Side-chain choices in a nanobody against holo-[acyl-carrier-protein] synthase

The target was holo-[acyl-carrier-protein] synthase from Bacillaceae, the enzyme that attaches a phosphopantetheine arm to acyl carrier protein. The site spanned a helical surface, neighbouring strands with exposed hydrophobic side chains, and a loop bearing charged residues.

Target sequence: MIKGIGVDIIELKRIEKIIQRKPRFLNRILSDAEMTLYNQLPSSKRKIEFLAGRFAAKEAYSKAEGTGIGVHHSFQSIEILRGASGQPLIYREGKLKENVHLSISHSEAYAIAQVVIEHSLQ

Starting nanobody sequence: EVQLLESGGGEVQPGGSLRLSCAASGFTLSEWGMHWYRQAPGKQREWVSTIYDHGIIIYAESVKGRFTISRDNAKNTLYLQMSSLRAEDTAVYYCARYDLDPPGTRVWGQGTLVTVKP

The two are predicted to dock like this:
Amino acid sequence: MIKGIGVDIIELKRIEKIIQRKPRFLNRILSDAEMTLYNQLPSSKRKIEFLAGRFAAKEAYSKAEGTGIGVHHSFQSIEILRGASGQPLIYREGKLKENVHLSISHSEAYAIAQVVIEHSLQ
Amino acid sequence: EVQLLESGGGEVQPGGSLRLSCAASGFTLSEWGMHWYRQAPGKQREWVSTIYDHGIIIYAESVKGRFTISRDNAKNTLYLQMSSLRAEDTAVYYCARYDLDPPGTRVWGQGTLVTVKP
């Protein structure tokens, strides 16, 4: 049974402009571990796509949870990591959220993320 | 009370190896994401590695391939196996756990000093 749904879309050019003007934006969105993944990417384009996707994913998660960023948690406390099959997984405070499903996609101009939260069956 | 106690630091030659330990009490270590951080003299604390619940491990680029994070659930202990040590690895090493009060903070150990002598 679905507990909540959230979606977010962001322009890649908006993200690009923000990090040029406010380079600390990266540190506000990405955890240390995510920053390491970001820095390993081979190009500025891939870095922008990564950051935009993570930002959209964290916004979508907050909408699905109904809590919004900055009230009870930071962007850094929501971490998106890849599972064994390459699927994006949401961790909160270092713990895997098994009842949370995330999909991220992008085009040349946009990144979109959708989050579905299921009721815990246990 | 949640406590973290690091040990295993010391002096080592360049290219040498050390294993750091972090004994955890007041919680079950395997149920939490755990970190290693380090702080060189005069510098800000730097993230080294994280081991997540369910087994994902991520390293800082500066230590990838040389350091290995692990844990022993029976001993409730986190480890950092360091090899191919360099002068720039000289620092006080801290283990840390995510904290839920407030969210996004850390519970820190007292630290253990590693010195790589030239």

All structures and binding outcomes here were computed, and none was checked by experiment. Residues are numbered sequentially along each chain, not by an antibody scheme.

At the start, the binder's Y37, W47 and E61 in the framework, with I58 in CDR2, met the target helix from D32 to Q40. Binder Y52 and I56 covered the strands, while W32, D53, H54, Y98 and L100 surrounded the target loop from E93 to L96. Each trial modified the running best, initially this design.

Trial 1 introduced Y52P+D53Q in CDR2 and was predicted to impair binding greatly. Binder Y52 had hydrogen-bonded to target E79 and rested against L81, Y91 and G94, while binder D53 had touched target K95 and bonded to the L96 backbone. The variant could not be placed reliably. Proline lacks tyrosine's aromatic ring and hydroxyl, a plausible cause, although the two mutations were not separated.

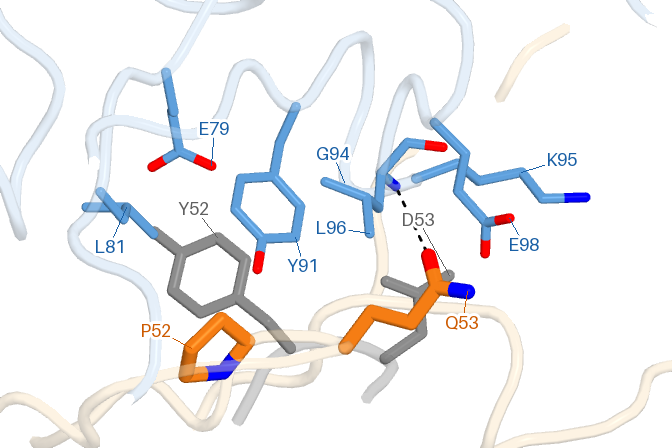
Y52P+D53Q near target E79, L81, Y91 and K95, with old side chains gray, new ones orange and target residues blue. Throughout, dashed lines are the polar contacts of just the one model drawn; a bond that most other predictions lack is treated as absent in the text.

In trial 2, Y98N in CDR3 was expected to give a weaker binder. The tyrosine had hydrogen-bonded to target E79 and lain against E93 and G94. No dependable pose emerged, but asparagine was probably too short to span strand and loop in the same way.

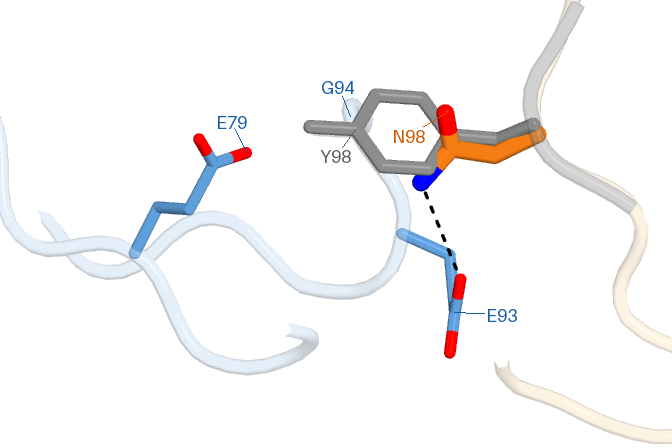
Y98N beside target E79, E93 and G94.

Trial 3 placed D99W+G104Y in CDR3, and the result was expected to be a much weaker binder. Binder D99 had made no consistent contact, and G104 had only grazed target S77. The variant's placement was uncertain, and lost contacts explained little. The added bulk may have disturbed the shape of CDR3.

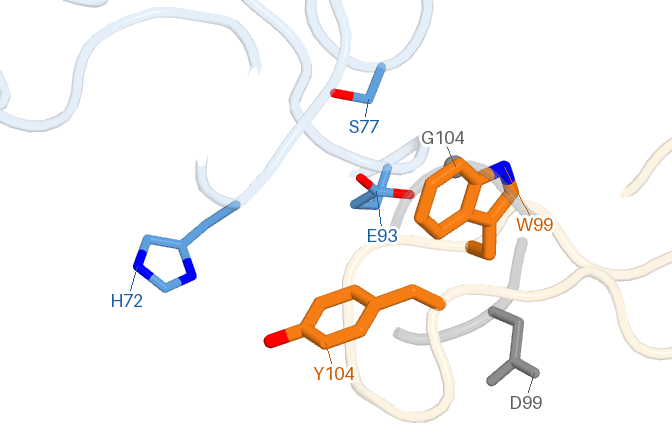
D99W+G104Y laid onto the earlier design's pose, with target H72, S77 and E93.

Trial 4, D53S+R106K, was predicted to improve binding and became the running best. In CDR2, S53 gave up aspartate's packing against target K95, kept a hydrogen bond to the L96 backbone and formed a main-chain bond with G94. Packing of binder Y98 on target G94, and of binder L100 on target E93, fell away. The smaller serine may have let the backbones approach more closely. Position 106 in CDR3 made no regular contact before or after, though an indirect contribution remained possible.

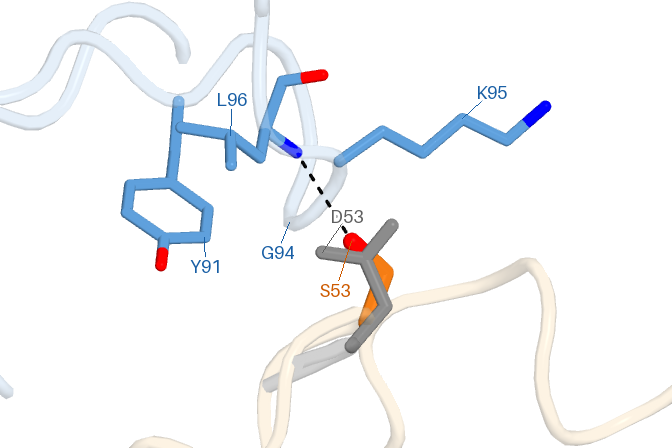
D53S beside target Y91, G94, K95 and L96.

With W47R+S53W, trial 5 was predicted to impair binding severely. Framework W47 had covered target D32, A33 and T36, and binder S53 had bonded to the target loop's backbone. Neither replacement could be located with confidence. Arginine may have been a poor substitute for a flat ring against the helix, tryptophan may have crowded the loop, or both.

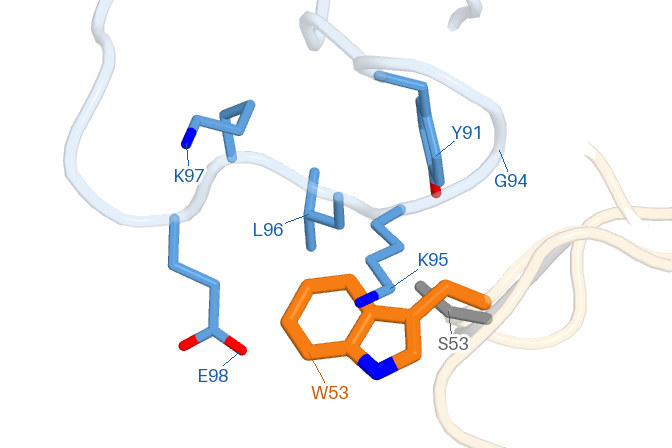
S53W laid onto the earlier design's pose, near target Y91, G94, K95 and L96.

Trial 6 made L100I+P103I in CDR3, which was expected to yield a far weaker binder. Binder L100 had only brushed target E93, while binder P103 had leaned on target H72. The new pose was unreliable. Proline restricts the backbone, so replacing it may have loosened CDR3, but its effect was not isolated.

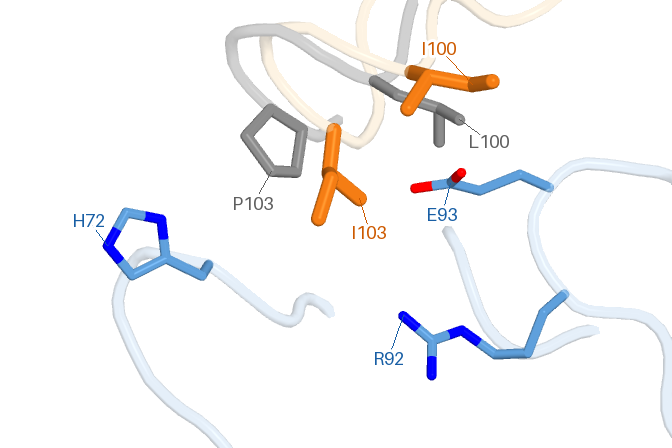
L100I+P103I with target H72, R92 and E93.

In trial 7, G33A in CDR1 was predicted to improve binding greatly, and it was carried forward. The glycine had scarcely reached target E93 and G94, whereas alanine packed against G94 and formed a backbone-to-backbone hydrogen bond with it. The methyl group probably filled a small gap and steadied CDR1 against a target residue that has no side chain in the way.

Nearby contacts shifted too. Binder E31 gained a salt bridge to target K95, and binder Y52 exchanged packing on target G94 for target A33. Binder S53 traded its bonds with target G94 and L96 for a bond from its backbone to Y91.

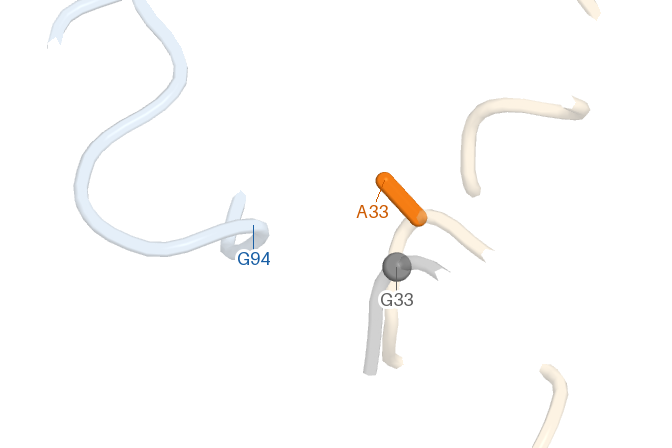
G33A beside target G94.

The Y52L variant of trial 8 was expected to be a much weaker binder. This CDR2 tyrosine had lain among target A33, E79, L81 and Y91 and hydrogen-bonded to E79. Leucine gave no trustworthy pose. Hydrophobicity alone was apparently insufficient at a spot suited to a broad ring with a polar tip.

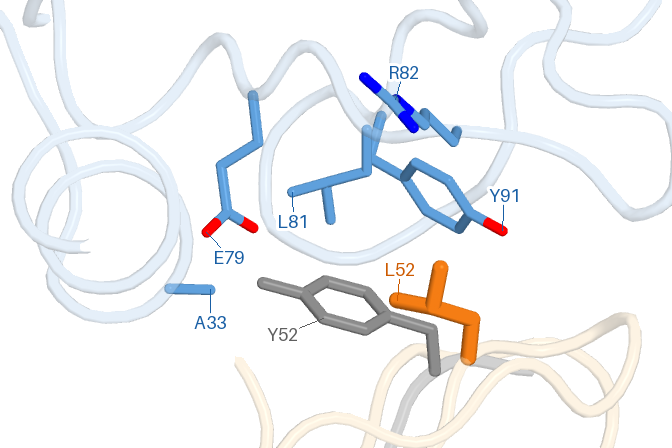
Y52L among target A33, E79, L81 and Y91.

Trial 9 combined H54A+P102R and was predicted to improve binding, so both mutations joined the running best. By then, H54 in CDR2 had been touching target L81, L89 and Y91, bonding to Y91 through both side chain and backbone. Alanine kept only the backbone bond, but binder I56 regained packing on target L81, as did binder Y98 on target G94. Removing the histidine ring may have let other residues settle better. R102 in CDR3, like the proline before it, made no lasting contact, and its share of the gain was unknown.

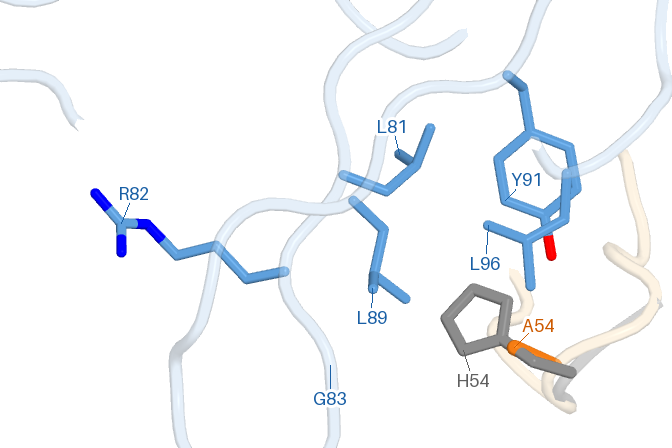
H54A near target L81, L89 and Y91.

Y98F, in trial 10, was predicted to impair binding sharply. In the running best, this CDR3 tyrosine lay against target S77, E93 and G94, and the variant could not be positioned reliably. Only a hydroxyl was removed, so those packing contacts did not explain the size of the effect. The starting design's hydrogen bond to target E79 suggested a polar role, although that bond was not seen in the running best.

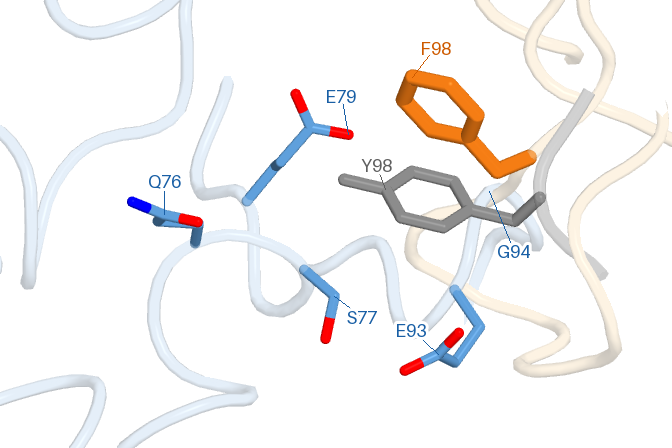
Y98F laid onto the earlier design's pose, with target S77, E79, E93 and G94.

Trial 11 introduced G104N in CDR3, which was predicted to leave binding about the same and was not kept. The glycine backbone had hydrogen-bonded to target E93. Asparagine bonded instead to the side chain and backbone of target S74, while binder Y98 lost its packing on target G94. Gains and losses appeared to cancel.

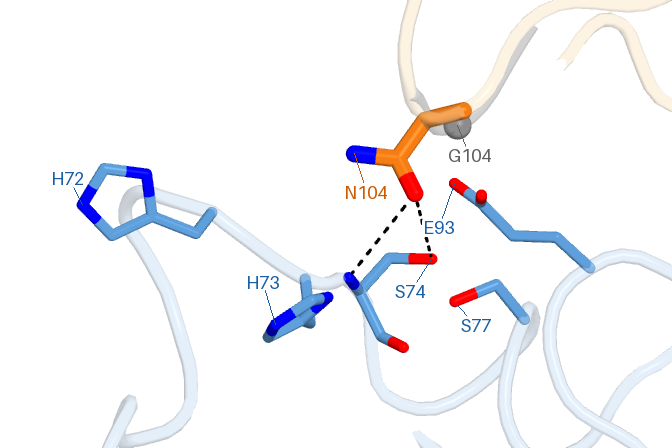
G104N near target S74, S77 and E93.

In trial 12, E31D in CDR1 was expected to give a binder of similar strength, and glutamate stayed. The salt bridge to target K95 gave way to glancing contact with G94 and K95. Aspartate has the same charge but less reach, and the result suggested that the bridge contributed little.

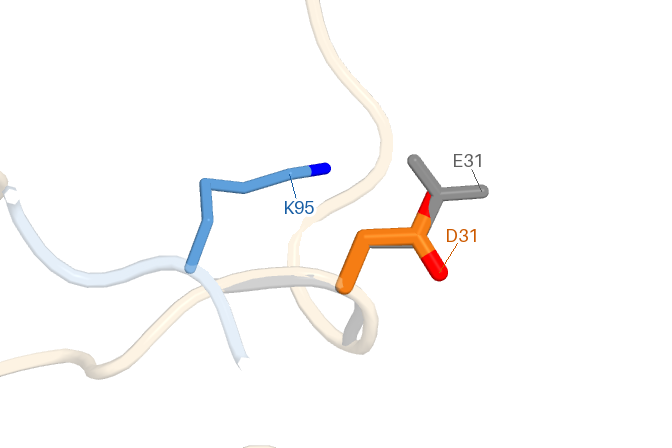
E31D beside target K95.

Trial 13 paired Y52P+P103I and was predicted to impair binding greatly. In CDR2, proline still touched target L81 and Y91 but lost target A33 and E79. Binder S53 also lost its bonds to target Y91, and binder I56 exchanged packing on target L81 for a main-chain bond with R82. In CDR3, I103 packed against target E93, which proline had only skimmed, while binder A33 and Y37 gained packing on target Y91 and D32, respectively. These additions did not compensate. Given Y52L, losing the tyrosine was a likely cause, though P103I may have contributed.

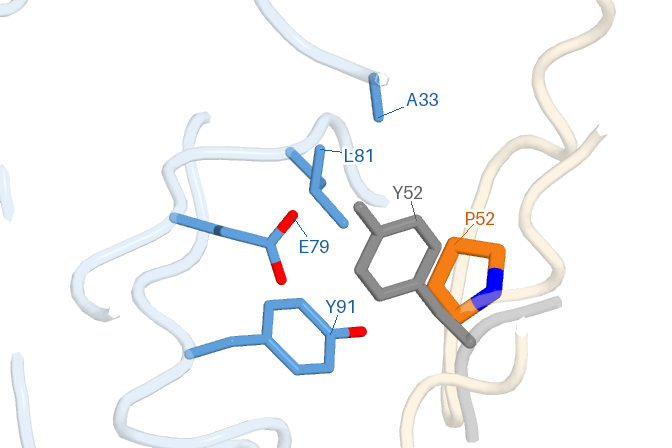
Y52P among target A33, E79, L81 and Y91.

For trial 14, L100T+G104L in CDR3 was predicted to make little difference to binding and was not retained. Threonine lost the packing that binder L100 had been making on target E93. At position 104, packing against target S74 replaced the backbone bond to E93, and binder Y98 slipped off target G94. This edge of the interface seemed able to trade one contact for another.

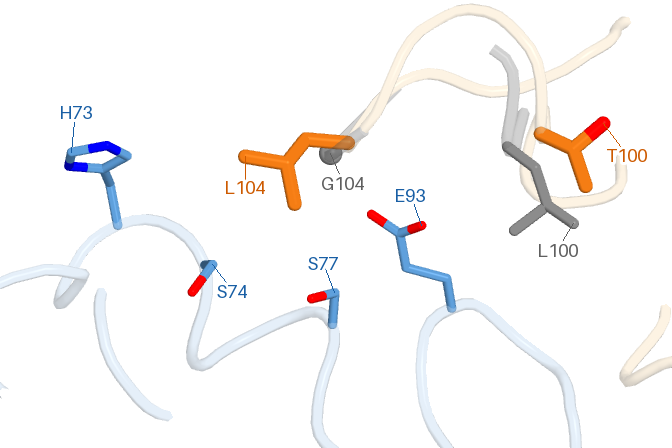
L100T+G104L with target H73, S74, S77 and E93.

The D99N+L100K variant of trial 15 was expected to bind about as well as the running best, which stood. In CDR3, position 99 only grazed target E93 as either residue, and K100 lost leucine's contact with E93. Adding positive charge near this glutamate produced no stable salt bridge.

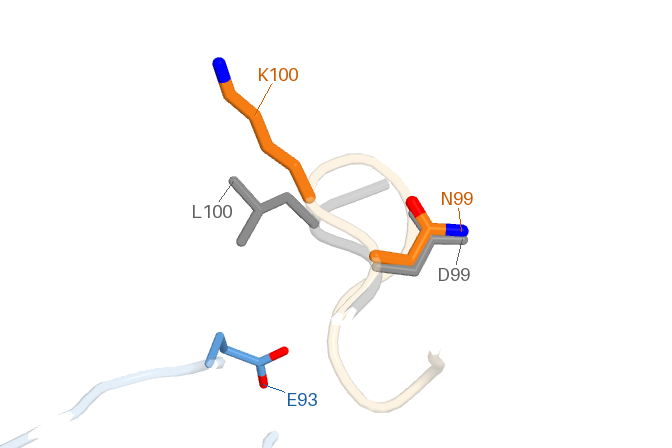
D99N+L100K near target E93.

Trial 16, L100T+T105S in CDR3, left predicted binding essentially unchanged and was not adopted. Threonine again gave up the contact with target E93, and binder position 105 had no persistent partner before or after. The leucine's packing therefore appeared dispensable.

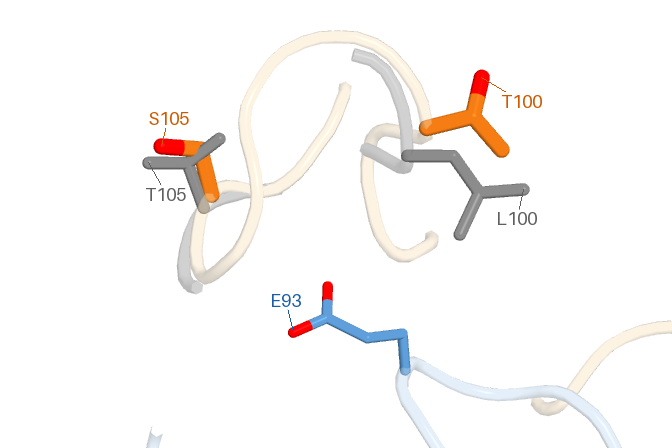
L100T+T105S near target E93.

The best design overall came from trial 9 and carried G33A+D53S+H54A+P102R+R106K. It was expected to be a much stronger binder than the start, and its interface was modelled with confidence.

Final nanobody sequence: EVQLLESGGGEVQPGGSLRLSCAASGFTLSEWAMHWYRQAPGKQREWVSTIYSAGIIIYAESVKGRFTISRDNAKNTLYLQMSSLRAEDTAVYYCARYDLDRPGTKVWGQGTLVTVKP

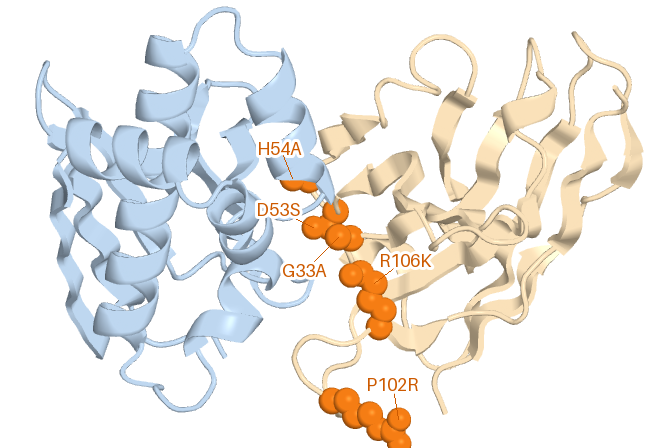
The final complex, with the target pale blue, the binder pale orange and side chains that differ from the start as orange spheres.

Against this target, the predictions favored tyrosine at binder positions 52 and 98. The first covered target L81 and Y91 while bonding to E79, and the second lay against target S77, E93 and G94. They also favored small residues where the binder's backbone met target G94 and Y91: most clearly alanine at 33 and, on the evidence of paired mutations, serine at 53 and alanine at 54. Binder W32 rested on the target loop, and Y37, W47, I58 and E61 supplied packing and hydrogen bonds along the helix, although none of these was varied alone.

The predictions disfavored replacing either key tyrosine, even conservatively. They also went against the pairs that put arginine at binder position 47 with tryptophan at 53, added aromatics at 99 and 104, or replaced P103. Binder positions 31, 100 and 104 accepted some substitutions without benefit. The preferred binder kept its aromatic contacts and surrounded them with side chains small enough to allow backbone hydrogen bonds to the target.